# Shaping a minibinder against class B acid phosphatase

An arginine in a loop of this gammaproteobacterial class B acid phosphatase offers a binder both positive charge and a long side chain to lean on. Nearby lie the target strands that our 82-residue minibinder pairs with.

Target: MLGKITRQLIDMHVRRGDAIFFVTGRSPTKTETVSKTLADNFHIPATNMNPVIFAGDKPGQNTKSQWLQDKNIRIFYGDSDNDITAARDVGARGIRILRASNSTYKPLPQAGAFGEEVIVNSEY

Starting binder: SDKDRLDKVINILDKYGLDDAKDAFKKIRDNGVSKLSKSQREVLEDIPDSKLPDKALAKVLILIIELGIFSIDILVANKSNQ

Modelled complex:
């Protein structure tokens, strides 16, 4: 489990005064409770925290890019190719978080495939 | 500890009758997340929210996120972006 790198990224952005959003592809559920749990778990002050965004149901649908523009997102940390391309489509920085090489969820994304920044040692 | 959190989530899932998710978390506890099958990963990515109270669901979801079972993305905007 690699929550340490995620906590370090979040701590840095809180110190900068940045607005932080969590996005998941999971179906919408109990937004207020999930948002509070994330804020408490990652120690995010209310002034930096935003409601969790449920990007929509699967299968295969990624609707993350449609709200990136509305929120004026500057940086998108994600592990999938679609995360990186969605950021690039709206002019945000897509930064790759790594997936562990022994993950049973294949195929593994090829980090750096789009020339994007990669957070080394971020495997989860 | 991570083992204690896994045991708590396993107990929650057992209490609410989510046996497939419970078995997937037992696999993680006993063998590691890398040993989940594709179908077990899919079970954990889509746990039925109607069967869990809010606080129980939050505990299950945050652990799934921290274990890297499904991606949660972190997006950053300027502070005034409300």

All structures and binding outcomes here are computed from modeled complexes, not measured.

The arginine is target Arg26. Binder residues 73–77 form a strand that hydrogen-bonds to target backbone on both sides, while the binder's fourth helix rests against target Thr37 and Leu38. Each candidate is compared with the template, the best design so far, which stays unless outperformed.

## D73I/A77T

Per the model, D73I/A77T probably lowers affinity. Binder Asp73 forms a salt bridge with target Lys64, and binder Ala77 touches target Ile73. Both changes put branched side chains into the paired strand, but the candidate cannot be placed reliably, so the cause is unclear.

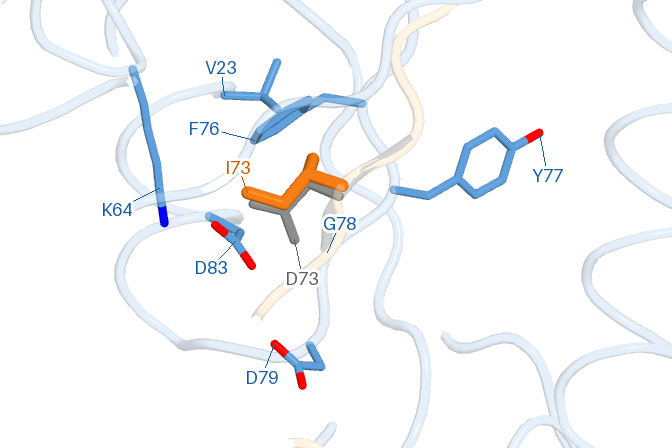
D73I near target Lys64, Asp79 and Asp83, with the old side chain gray, the new one orange and target residues blue. These views use one predicted model apiece and draw its polar contacts as dashes; the text goes by what most predictions agree on, which may be fewer bonds.

## A58L/I74N

I read A58L/I74N as a large predicted loss for binding. Binder Ala58 meets target Thr37, while binder Ile74 nestles against target Ile10, Phe22 and Tyr77. Polar asparagine plausibly suits that hydrophobic patch poorly, though the changes come together and the resulting complex is uncertain.

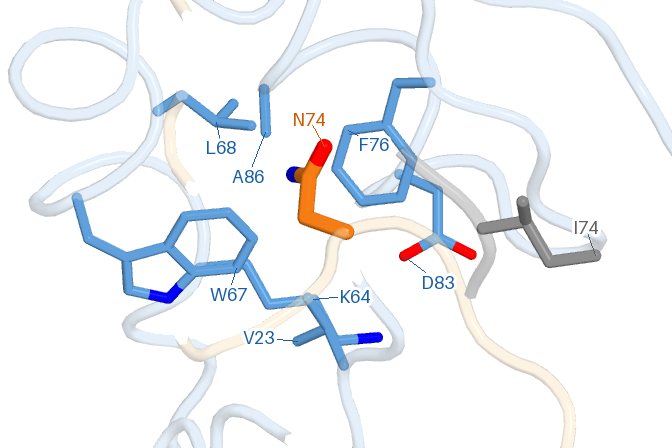
I74N, laid onto the earlier design's pose, with target Val23, Leu68 and Phe76.

## L36Y

Note that L36Y is expected to weaken the complex. Binder Leu36 lies in a loop without lasting target contact, and the tyrosine version yields no dependable arrangement. The contacts do not explain this result.

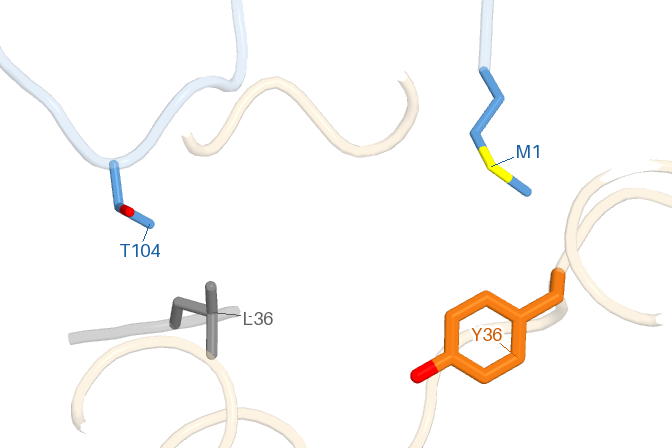
L36Y, laid onto the earlier design's pose, with target Met1 and Thr104.

## I47A/L67P

Under I47A/L67P, predicted affinity moves downward. Binder Ile47 makes a backbone hydrogen bond with target Arg26, and binder Leu67 touches target Met1. Proline may disturb the fourth helix, but the complex is too uncertain to blame either change.

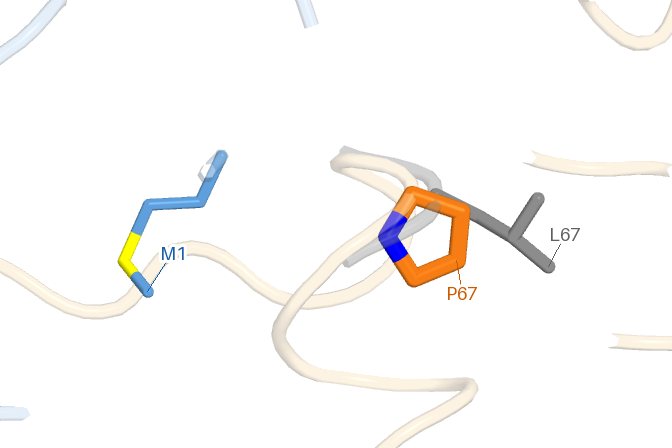
L67P beside target Met1.

## R41K/D73N

With R41K/D73N, the template is predicted to remain the better binder. Lysine replaces binder Arg41, which rests on target Tyr105, and asparagine removes the charge that pairs binder Asp73 with target Lys64. Either could matter, and no trustworthy placement emerges.

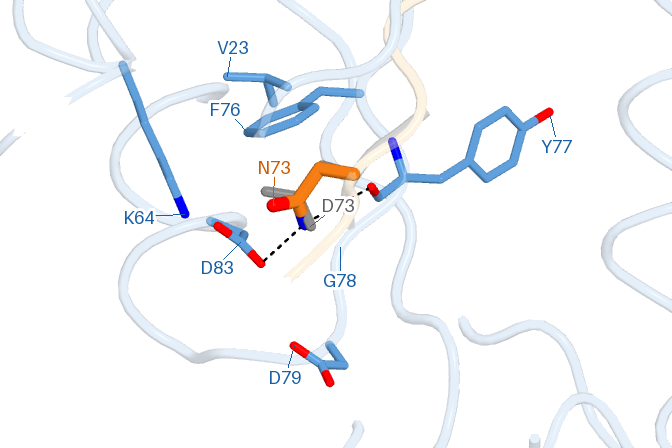
D73N among target Lys64, Asp79 and Asp83.

## E45K/Q82N

Introducing E45K/Q82N should leave predicted binding about intact. Binder Glu45 only grazes target Arg26, and lysine forms a backbone hydrogen bond there, which needs no particular side-chain charge. Binder residue 82 has no persistent contact in either form.

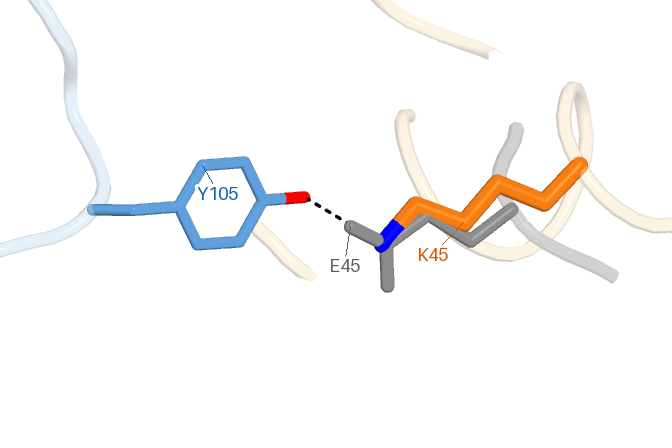
E45K beside target Tyr105.

## L75A

Per the model, L75A probably boosts affinity. Binder Leu75 presses against target Phe21, Val23, Leu68, Ile73 and Phe76. Alanine retains the packing with Ile73 and Phe76 and the backbone bond to Phe21, while binder Asn78 gains a hydrogen bond to target Arg74. A smaller side chain may let the strand settle more comfortably. This candidate becomes the template.

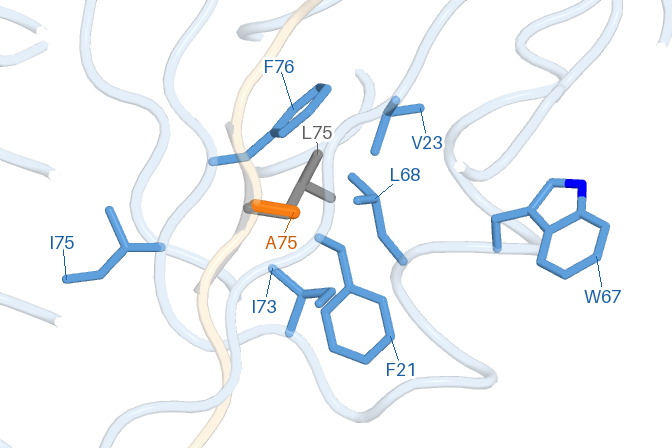
L75A among target Phe21, Val23, Leu68, Ile73 and Phe76.

## E45D/A58L

As I see it, E45D/A58L is a predicted loss for binding. In this template, binder Glu45 hydrogen-bonds to target Arg26 and Tyr105. The shorter aspartate trades these bonds for a salt bridge with Arg26, and binder Leu58 sits more firmly on target Thr37. Losing reach to Tyr105 may contribute, but neither change is isolated.

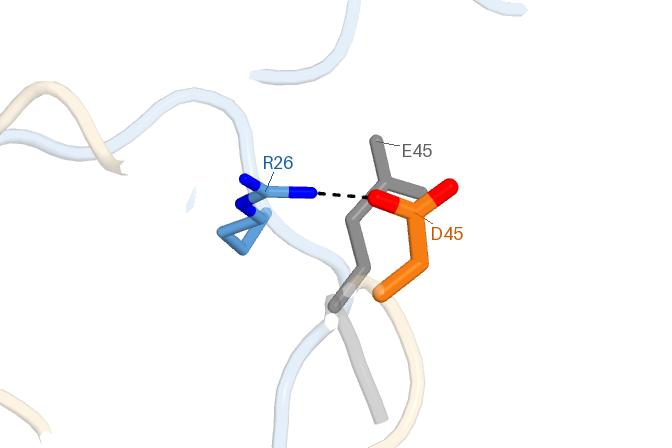
E45D beside target Arg26, with the old binder laid onto the new pose.

## F70W

F70W, we note, is expected to leave the complex about as strong. Binder Phe70 leans on target Arg26, and tryptophan extends to target Val34 and Phe54 too. The larger ring fits without a clear benefit, and the template keeps phenylalanine.

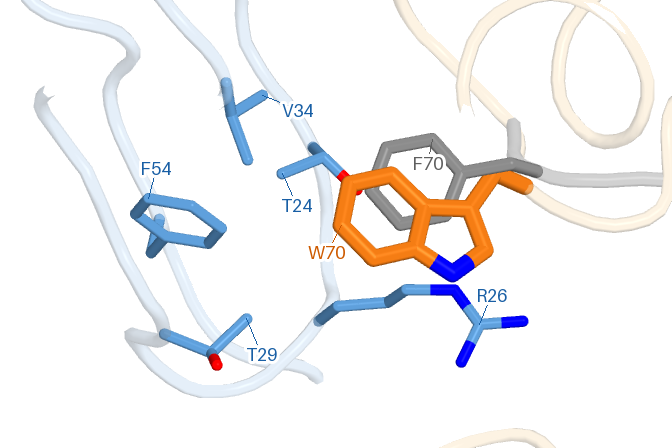
F70W with target Arg26, Val34 and Phe54.

## L57F/I72V

Under L57F/I72V, computed affinity hardly moves. Binder residue 57 keeps target Lys30 and exchanges Thr33 for Arg26. Binder residue 72, now shorter, keeps target Phe22 but loses Leu38. These hydrophobic swaps may be individually mild or may offset each other.

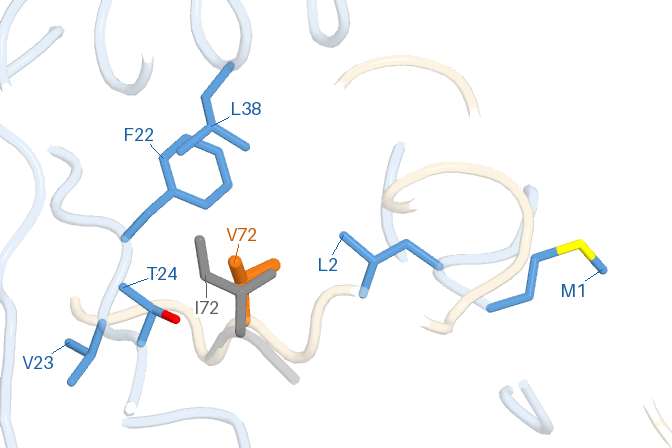
I72V with target Phe22 and Leu38.

## D73K/I74L

If D73K/I74L goes ahead, the template is predicted to be roughly matched. Binder Asp73 pairs with target Lys64 but sits near the like charges of target Asp79 and Asp83. Lysine reverses this, bridging to the aspartates while facing Lys64, so either charge looks like a compromise. Binder Leu74 keeps target Ile10 and Tyr77 but loses Met1 and Phe22.

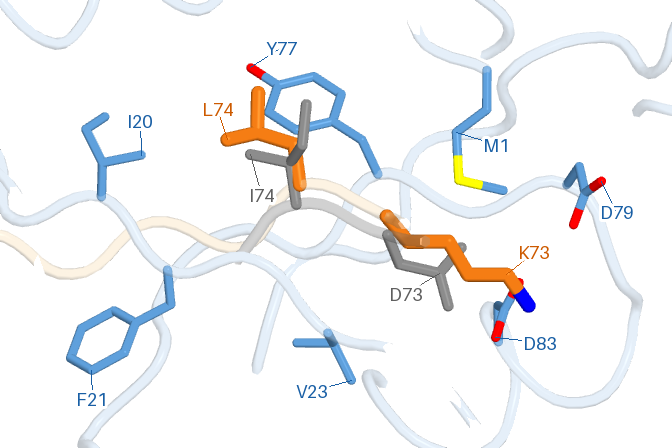
D73K/I74L with target Tyr77, Asp79 and Asp83.

## A75N

Introducing A75N is predicted to lower binding sharply. Binder Ala75 touches target Ile73 and Phe76, and with asparagine the binder finds no convincing position. A polar amide probably fares badly in this hydrophobic spot, where even leucine does less well than alanine.

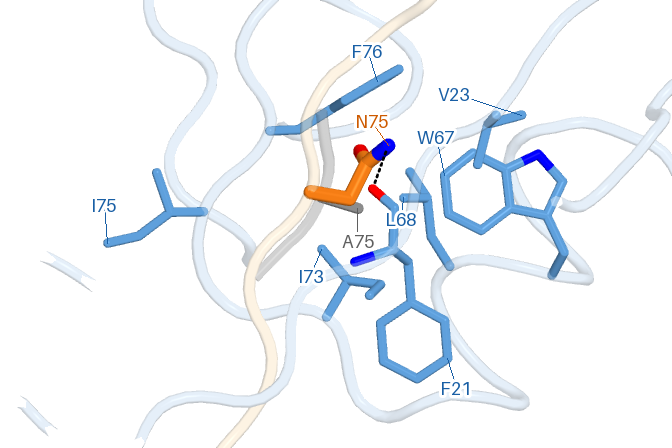
A75N among target Phe21, Ile73 and Phe76.

## R41K

Per the model, R41K on its own probably lowers affinity. Binder Arg41 lies against target Tyr105, a contact lysine fails to hold, and binder contacts with target Arg26 and Thr29 also disappear. Since charge is conserved, arginine's flat guanidinium group seems to be what suits the aromatic ring.

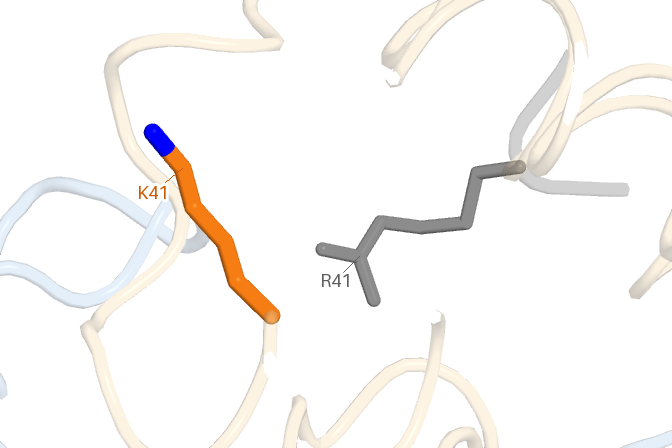
R41K, with the old binder laid onto the new pose and no target residue close enough to draw.

## F70W/D73H

To my eye, F70W/D73H is a predicted gain for binding. Binder Trp70 spreads from target Arg26 to Thr29, Val34 and Phe54. Binder His73 gives up the salt bridge with target Lys64, but hydrogen-bonds to target Asp79 and touches Tyr124. Because F70W alone makes little difference, histidine likely supplies the gain, at least alongside tryptophan. Being largely neutral, it may avoid repulsion from either charge. Both changes enter the template.

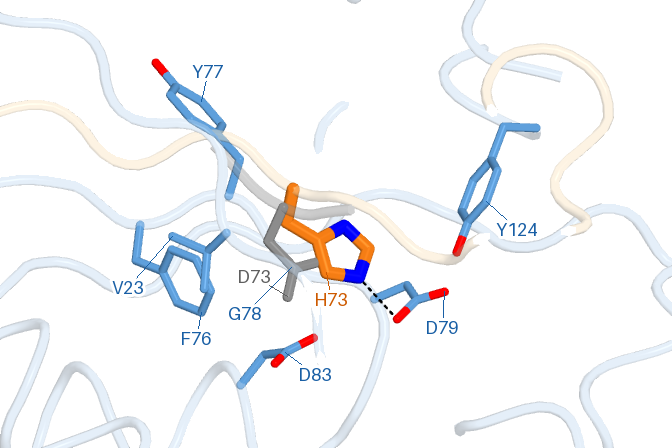
D73H with target Phe76, Asp79 and Tyr124.

## S50D

Note that S50D is expected to weaken the complex. Serine and aspartate alike only brush target Lys30. Elsewhere, binder Asp54 gains a salt bridge with Lys30, while binder Glu45 loses its bridge with target Arg26 and binder Trp70 leaves target Val34. The effect appears indirect.

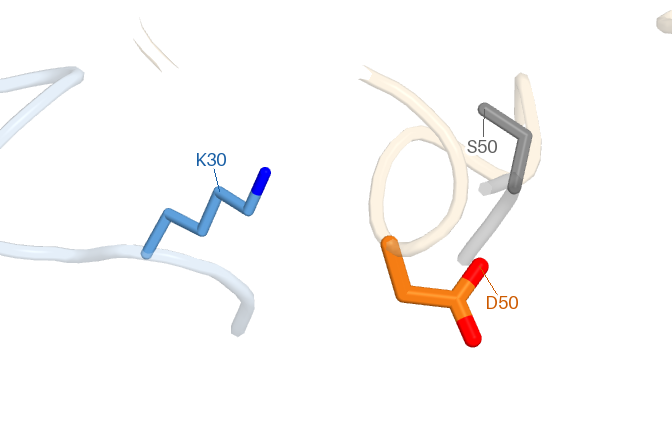
S50D beside target Lys30, with the old binder laid onto the new pose.

## E45L

Under E45L, modeled affinity falls. Leucine keeps the backbone hydrogen bond to target Arg26 but loses the packing and salt bridge that binder Glu45 makes there. A long polar side chain may suit this position best, since lysine is tolerated in an earlier candidate.

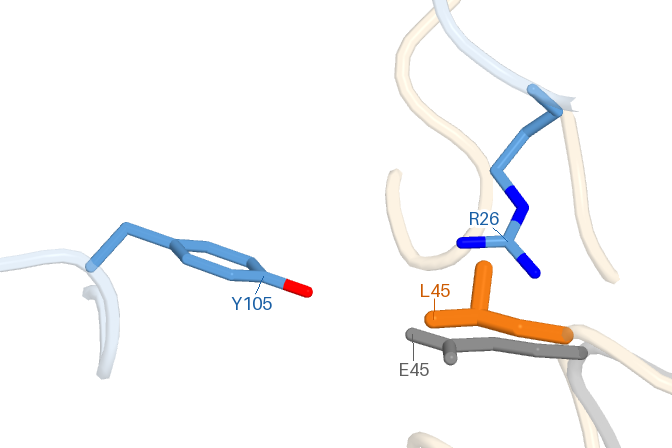
E45L with target Arg26 and Tyr105.

## S50D/S71E

Against S50D/S71E, the template is predicted to stay ahead. Binder Glu71 retains serine's backbone bond to target Thr24 but lies near the like-charged target Asp79. Binder Asp50 has no lasting contact, and the bridge from binder Glu45 to target Arg26 again disappears. S50D is unfavorable alone, so this says little about S71E.

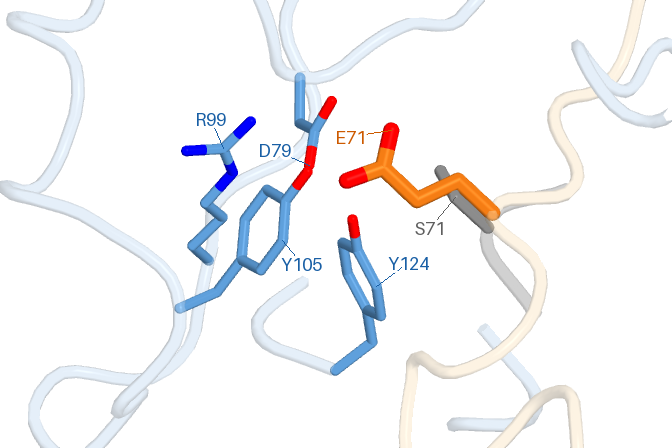
S71E with target Asp79, Arg99 and Tyr124.

## D49L/S71E

Introducing D49L/S71E is predicted to raise binding greatly. Binder residue 49 only skims target Thr29, before and after. Binder Glu71 keeps its backbone bond to target Thr24, now forms salt bridges with target Arg26 and Arg99, and rests against Tyr124. Binder Val33 also reaches target Ser103 and Thr104. The bridges offer an attractive explanation, but they do not appear with S50D/S71E, and D49L may help arrange the loops. The pair is carried forward and shares the credit.

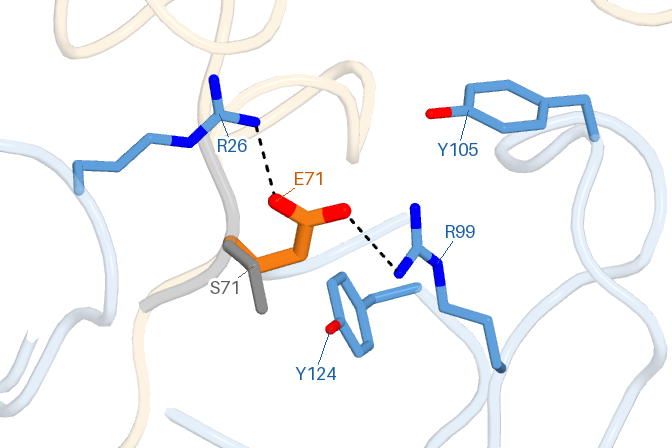
S71E with target Arg26, Arg99 and Tyr124.

## The resulting design

The best design carries D49L/F70W/S71E/D73H/L75A. Its interface is modeled with confidence, and its predicted binding far exceeds that of the starting binder.

Final binder: SDKDRLDKVINILDKYGLDDAKDAFKKIRDNGVSKLSKSQREVLEDIPLSKLPDKALAKVLILIIELGIWEIHIAVANKSNQ

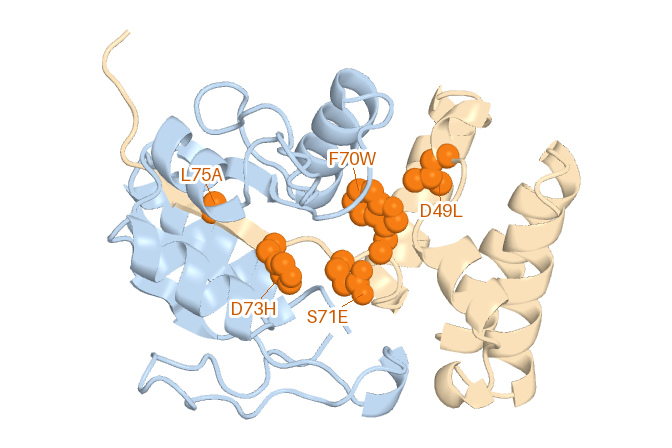
The whole final complex, with the target pale blue, the binder pale orange and side chains that differ from the start as orange spheres.

## What this target wants

The predictions favor a binder strand at 73–77 that pairs with target backbone at Ala19, Phe21 and Val23 on one side and Arg74, Ile75 and Tyr77 on the other. Along it, they favor histidine at 73 near target Asp79, a hydrophobic residue at 74 against target Ile10 and Tyr77, and small, nonpolar alanine at 75.

In the preceding binder loop, they favor an aromatic ring at 70 against target Arg26, and glutamate at 71 between target Arg26 and Arg99, when accompanied by leucine at 49. Binder Arg41 and Glu45 are worth keeping for their contacts with target Tyr105 and Arg26, while the fourth helix supplies packing around target Thr37.

The predictions disfavor asparagine at binder position 75, and possibly at 74, along with lysine at 41 and leucine at 45. They also disfavor tyrosine at 36 and aspartate at 50, even though those positions have little or no direct contact with the target.